User: The target is NADPH-dependent 7-cyano-7-deazaguanine reductase from Thermotoga maritima.

Target sequence: MPKAEGRIFDFKGHDAIRTDFLEAIDFDGKDEYIKIETDEFSAVCPFSGLPDIGRVIIEYYPDGGKIVELKSLKYYFVSFRNVGIYQEEATKRIYEDLKNLLKTDRIRVTVIYNIRGGIKTTTQMGSLEGKKSGEVE

Starting minibinder: QQYEIDFDDLYSTEELIAHALQIMEEAAEEFLEAVEDGDYELAEFAYEMYEFAKAWFDYYMYHYVYYEQ

Structure prediction before any mutation:
């Protein structure tokens, strides 16, 4: 195999994820169901160096009086594209970052990954059946 | 965390080239929008993403030309 480029190209660590891009907007609509979907999510498998491509689904109620600003969310997802992160870790990171941003216990993040070797992986964190913030107290 | 099955069985080189091109196209659009908005930090981020995807494209295209054509 010719080595003109010479190697598998590098990917970044998790600190390259731009959580700082995320922005929230104040919103007084706590019972509104919000679903956000994108097919354009990808990151890098740390084991193989190949892309992990998936569909991200975010569902939440804005119990914390906040909704996510969508342009900022897009750039947040873009920041994963050159990051080496396992499928399960990416879902956990997205869930944690958005839960912290939106201040709600009723949030669920699902990532449906492309089939790999005949195996389709779906990862999910969170619940929409969680107790409301006032009830949990 | 899961170990991956052999990726050669999951992605053709053409599919990887297409993925890299899609990222390049999206990054170029994002760059132009950021410049138009005067958001030069975001424009720099988009440019870096374009360069990353171009490195992917060059690598996969080289492999395709020398080993598959």
């Amino acid at each position: 195999m010719p080595k003109a480029e010479g190697r598998i190209f590098d990917f970044k660590g998790h600190d390259a994820i731009r959580t700082d891009f995320l922005e929230a907007i104040d919103f007084d609509g706590k019972d509104e169901y919000i679903k956000i979907e994108t097919d354009e999510f990808s990151a890098v498998c740390p084991f193989s160096g190949l892309p992990d491509i998936g569909r991200v689904i975010i569902e939440y109620y804005p119990d914390g009086g906040k909704i996510v600003e969508l342009k900022s969310l897009k750039y947040y997802f873009v920041s994963f594209r050159n990051v080496g992160i396992y499928q399960e870790e990416a879902t956990k990171r997205i869930y944690e970052d958005l839960k912290n941003l939106l201040k709600t216990d009723r949030i669920r993040v699902t990532v449906i990954y492309n089939i790999r070797g005949g195996i389709k992986t779906t990862t999910q964190m969170g619940s929409l059946e969680g107790k409301k913030s006032g009830e949990v107290e | 965390q899961q170990y991956e099955i052999d990726f050669d069985d999951l992605y053709s080189t053409e599919e990887l080239i297409a993925h890299a091109l899609q990222i390049m196209e999206e990054a170029a659009e994002e760059f132009l929008e950021a410049v138009e908005d005067g958001d030069y930090e975001l424009a720099e981020f988009a440019y870096e993403m374009y360069e990353f995807a171009k490195a992917w494209f060059d690598y996969y295209m080289y492999h395709y030309v020398y080993y598959e054509q």

Expert: All structures and binding effects here are predictions, not measurements, and may be mistaken.

User: What happens when the binder takes L42M, W56I and Y62L?

Expert: The calculation disfavors this step, so the starting design remains the reference, the best so far. Binder W56 lies against target F9, V44 and P51, whereas the smaller I56 reaches only F9. Binder position 62 loses target A4, position 42 adds target F21, and the pose shifts. Losing the broad ring may be the cost, though no replacement is tested alone.

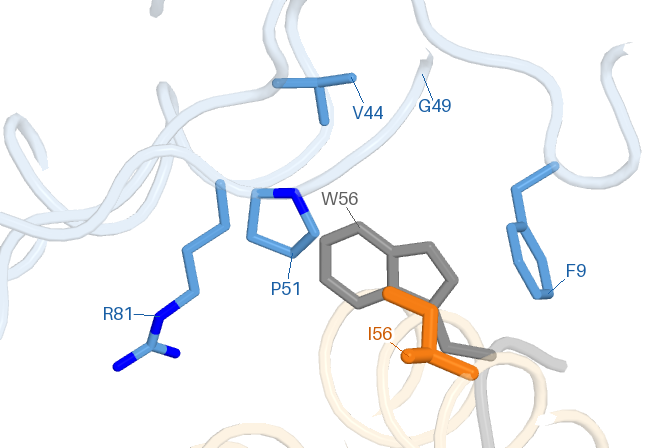
W56I beside target F9, V44, G49, P51 and R81, with the old side chain gray, the new one orange and target residues blue. The close-ups each come from a single predicted structure, whose polar contacts are dashed; only those that persist from model to model count as bonds in the text.

User: What about Q1G, A46F and W56Y?

Expert: These are predicted to be helpful, and all three enter the new reference. In the binder's second helix, A46 has no steady partner, but F46 reaches target Y75. Binder Y56 keeps target F9 and hydrogen bonds to the backbone of target G49, while G1 gives up only a faint contact. The pose shifts, and either the added aromatic contact or the hydrogen bond could explain the gain.

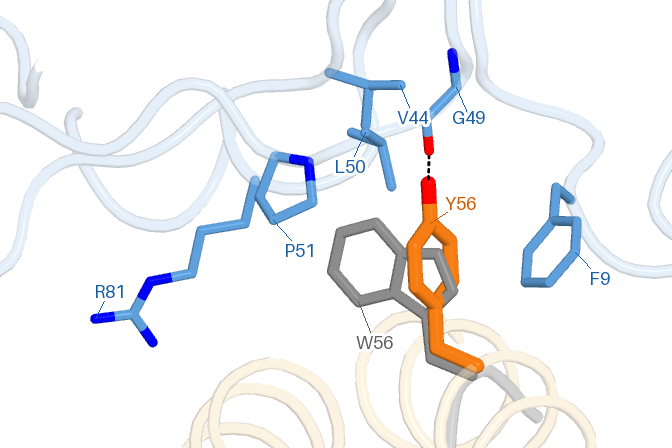
W56Y among target F9, V44, G49, L50, P51 and R81.

User: How do E30L, L42I and Y59F compare?

Expert: They are predicted to be harmful, and the reference stays. In the binder's first helix, L30 still touches target Y75 but cannot make the glutamate's hydrogen bond to it. Binder I42 also loses Y75, while F59 keeps target F9 and trades target I8 for R7. A looser hold around Y75 is a plausible cause.

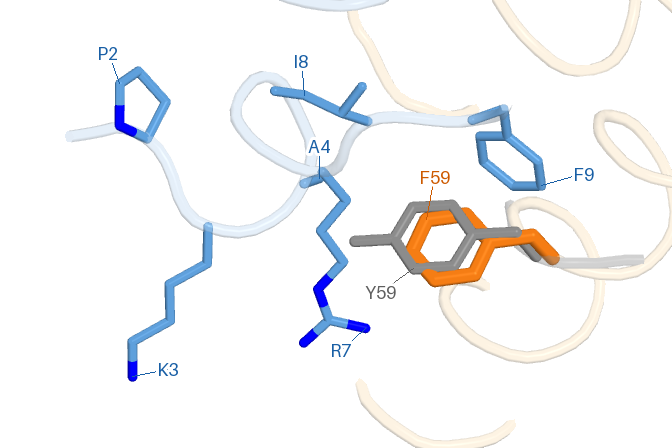
Y59F near target P2, K3, A4, R7, I8 and F9.

User: And L42I with F45L and Y60K?

Expert: This step is strongly disfavored by the calculation and is dropped. In the reference, binder F45 rests against target R18, F21, V78 and S79, with binder L42 nearby on target F21 and Y75, and binder Y60 on target F9. The variant cannot be placed reliably, so its contacts are unknown. Disturbing neighboring hydrophobic residues together may remove an anchor.

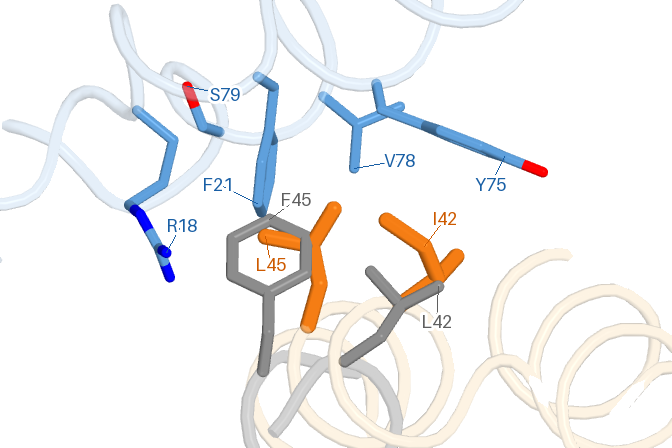
F45L and L42I with target R18, F21, Y75, V78 and S79.

User: What do M49E, F52N and Y59A do?

Expert: They are predicted to be harmless but bring no gain, so the reference holds. Binder E49 keeps target V78 and hydrogen bonds to target N82. The smaller binder residues N52 and A59 still reach target N82 and F9, respectively. The pose shifts and the binder's N-terminus picks up contacts, which may offset the lost hydrophobic surface.

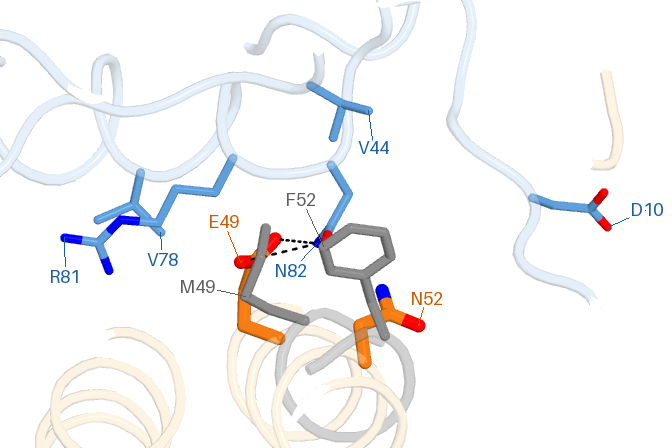
M49E and F52N with target D10, V44, V78, R81 and N82.

User: Suppose the replacements are L16I, F45M and Y67E?

Expert: The calculation disfavors them, and none is kept. Binder I16 retains target L50 and P51, and E67 only grazes the target. Binder M45 covers much the same patch as the phenylalanine, exchanging target R18 for Y75, while binder E30 loses its hold on Y75. A flexible methionine may fill this site less well than a rigid ring.

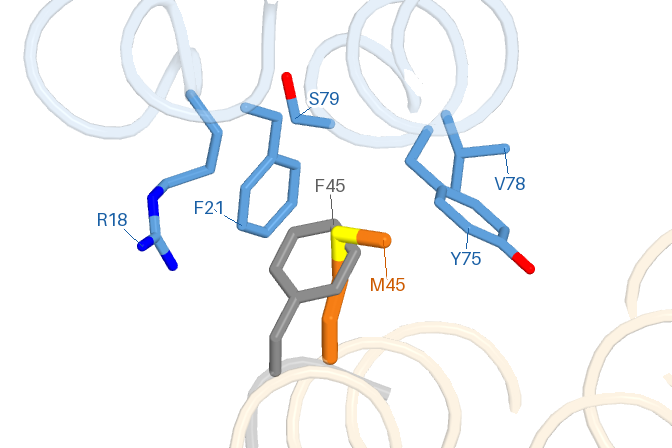
F45M against target R18, F21, Y75, V78 and S79.

User: How about F7Q, Y11S and E48D?

Expert: The prediction is essentially unchanged, as is the reference. In the binder's loop, Y11 hydrogen bonds to the backbone of target P51 and I53, while S11 has no steady contact. The shorter D48 loses the binder's salt bridge to target K12, and binder position 7 has no steady partner either way. New contacts elsewhere, including binder E15 with target N114, may compensate.

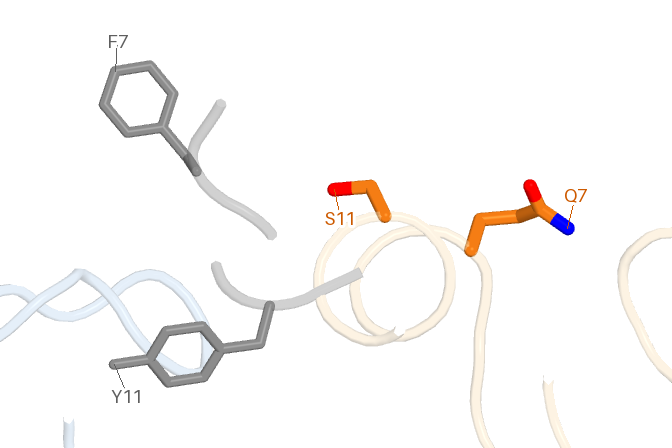
Y11S and F7Q, with the old binder overlaid on the new pose and no target residue near enough to draw.

User: What comes of L10G, M49Q and Y56F?

Expert: The calculation favors this step, which becomes the reference. Binder Q49 keeps the methionine's contact with target V78, and its amide hydrogen bonds to target N82, suiting a partly polar site. Binder F56 loses the bond to target G49 but touches P51 as well as F9. Binder G10 gives up target R116 and may free the loop to bend. The credit cannot be assigned to any one replacement.

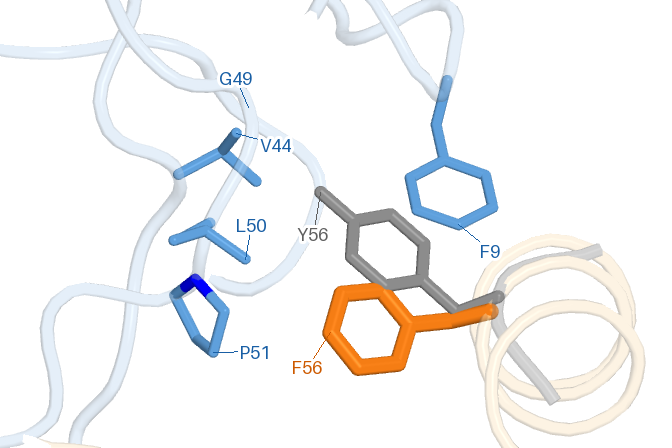
Y56F beside target F9, V44, G49, L50 and P51.

User: And D8N, Q22N and E26Y?

Expert: These are predicted to be neutral and are not carried forward. Binder E26 forms salt bridges with target K74 and R81 but sits near the like-charged target E40. Y26 instead leans on target K74 and V78, so new packing and relief from repulsion may balance the lost bridges. Binder positions 8 and 22 lose only glancing contacts.

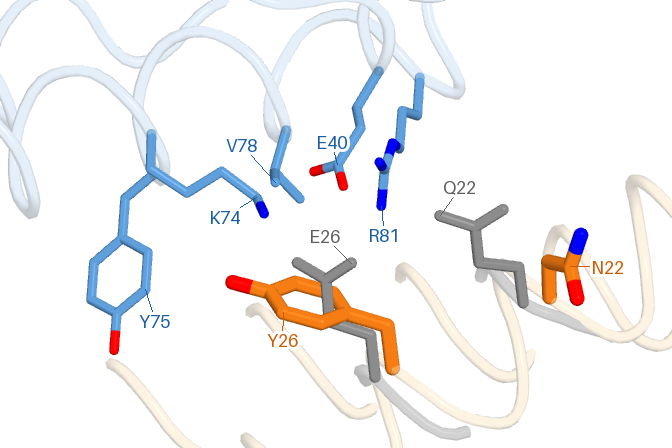
E26Y and Q22N with target E40, K74, Y75, V78 and R81.

User: What is the effect of H19Y, I23H and E26W?

Expert: It is predicted to be harmful, so the reference stands. Binder Y19 and H23 gain hydrogen bonds to target S42 and R81, respectively, and W26 trades the salt bridges for contact with target K74, Y75 and V78. However, the pose shifts, and binder Y11 and L16 lose contacts. The first helix may not accommodate these rings together without unseating other parts of the binder.

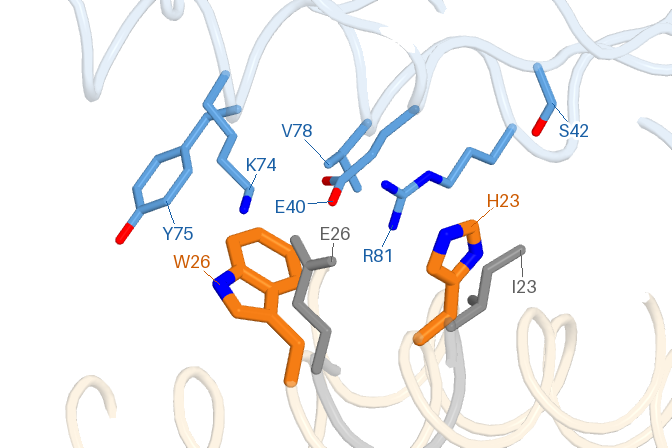
E26W and I23H with target E40, S42, K74, Y75, V78 and R81.

User: How do Q22F, I23E and F56Y fare?

Expert: They are slightly favored by the calculation and form the new reference. Binder I23 simply rests against target R81, whereas E23 adds a salt bridge to it and a hydrogen bond to target S42. Binder F22 meets target E40, and Y56 regains the bond to target G49 while touching F9, L50 and P51. Losses at binder Y11 and L16 may keep the gain small.

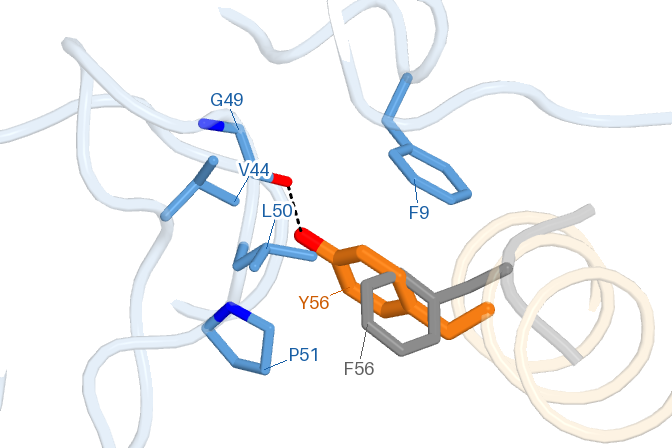
F56Y beside target F9, V44, G49, L50 and P51.

User: What about D6L, Y11H and F45L?

Expert: This step is predicted to be very harmful and is discarded. Binder L45 keeps target F21 and S79 but no longer reaches V78, and binder E30 loses target Y75. In the binder's loop, L6 meets target A4, while H11 loses target I53 and hydrogen bonds to N114. F45L has now appeared in two large setbacks, suggesting that leucine is a poor substitute for the ring.

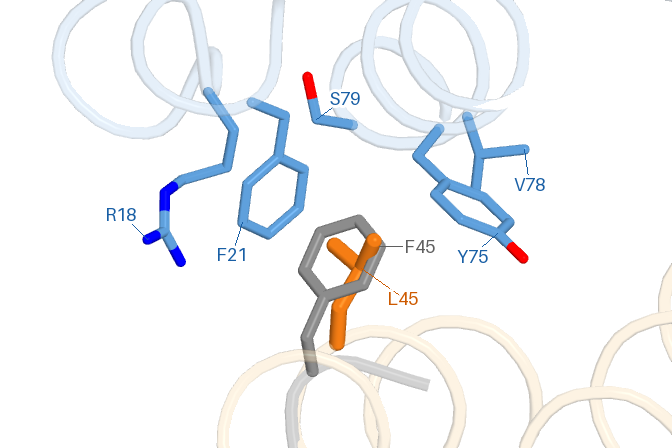
F45L against target R18, F21, Y75, V78 and S79.

User: And F22D, F52D and A55E?

Expert: The calculation strongly disfavors them, leaving the reference in place. Binder F52 nestles among target F9, F11, V44, R81 and N82, binder A55 touches target F9, and binder F22 lies on target E40. None of the new acidic residues holds a steady contact, and the binder adopts a different pose. Carboxylates probably suit neither the largely hydrophobic patch, where they must shed water, nor the negative charge of E40.

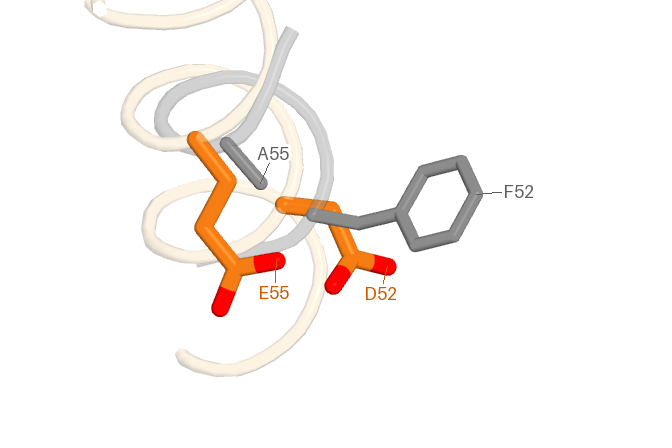
F52D and A55E, with the old binder overlaid on the new pose and no target residue near enough to draw.

User: What follows from E23Y, Q49N and Y59L?

Expert: They are predicted to be very harmful, and none is retained. In the reference, binder E23 bonds to target S42 and R81, Q49 to target N82, and Y59 touches target P2, K3 and F9. No dependable pose emerges for the variant, so contacts cannot settle the cause. Added bulk at binder position 23 or shorter reach at 49 might contribute.

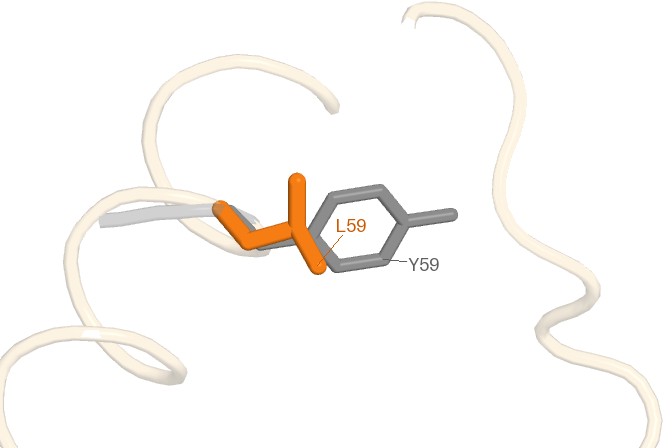
Y59L, with the old binder overlaid on the new pose and no target residue near enough to draw.

User: What if those positions take E23L, Q49E and Y59A?

Expert: That combination is predicted to be harmless, without displacing the reference. Binder L23 loses the polar bonds but stays against target R81, E49 preserves the contacts with target V78 and N82, and A59 touches target A4 and F9. The pose shifts, with new contacts at the binder's N-terminus. In this setting, neither the charge at 23 nor the ring at 59 appears essential.

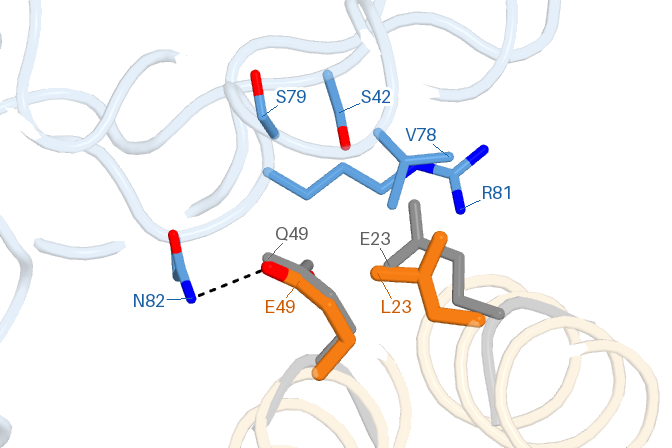
Q49E and E23L with target S42, V78, S79, R81 and N82.

User: How about Q2R, E26Q and F45S?

Expert: This step is disfavored by the calculation and is not kept. The small, polar S45 loses the binder's contacts there with target F21, V78 and S79, binder Q26 loses the salt bridges to target K74 and R81, and the pose is different. Binder position 2 has no steady partner before or after. Since the step with E26Y tolerates losing those bridges, F45S is the likelier cause.

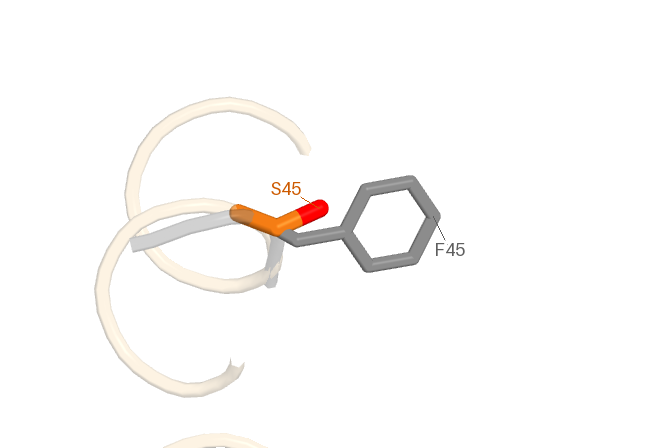
F45S, with the old binder overlaid on the new pose and no target residue near enough to draw.

User: Which design is best overall, and what does this target want from a binder?

Expert: The best is the reference formed by Q22F, I23E and F56Y: GQYEIDFDDGYSTEELIAHALFEMEEAAEEFLEAVEDGDYELAEFFYEQYEFAKAYFDYYMYHYVYYEQ

Relative to the start, it carries Q1G, L10G, Q22F, I23E, A46F, M49Q and W56Y. The calculation strongly favors it over the start and models its interface with confidence.

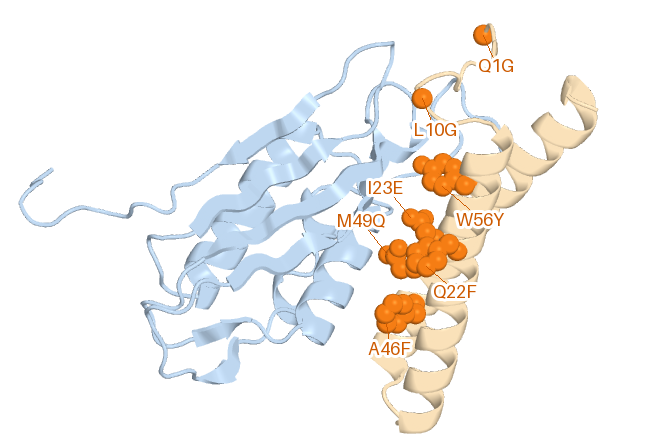
The final complex, with the target pale blue, the binder pale orange and side chains that differ from the start as orange spheres.

The predictions favor a hydrophobic face on the binder's second helix, with L42, F45 and F46 covering target F21, Y75, V78 and S79. Every step that replaces L42 or F45 is disfavored, though always alongside other changes. Further along, they favor tyrosine or phenylalanine at binder position 56, against target F9 and near P51, and glutamine at 49 to span target V78 and N82, with glutamate tolerated. Binder F52 and A55 extend the contact with target F9, while 59 can shrink to alanine.

On the first helix, the favored design pairs binder E23 with target R81 and S42, E26 with target K74 and R81, and E30 with target Y75, although leucine at 23 and tyrosine at 26 appear acceptable. The predictions argue against giving up the ring at binder position 45 or 56, placing acids together at 22, 52 and 55, or crowding rings into 19, 23 and 26 at once.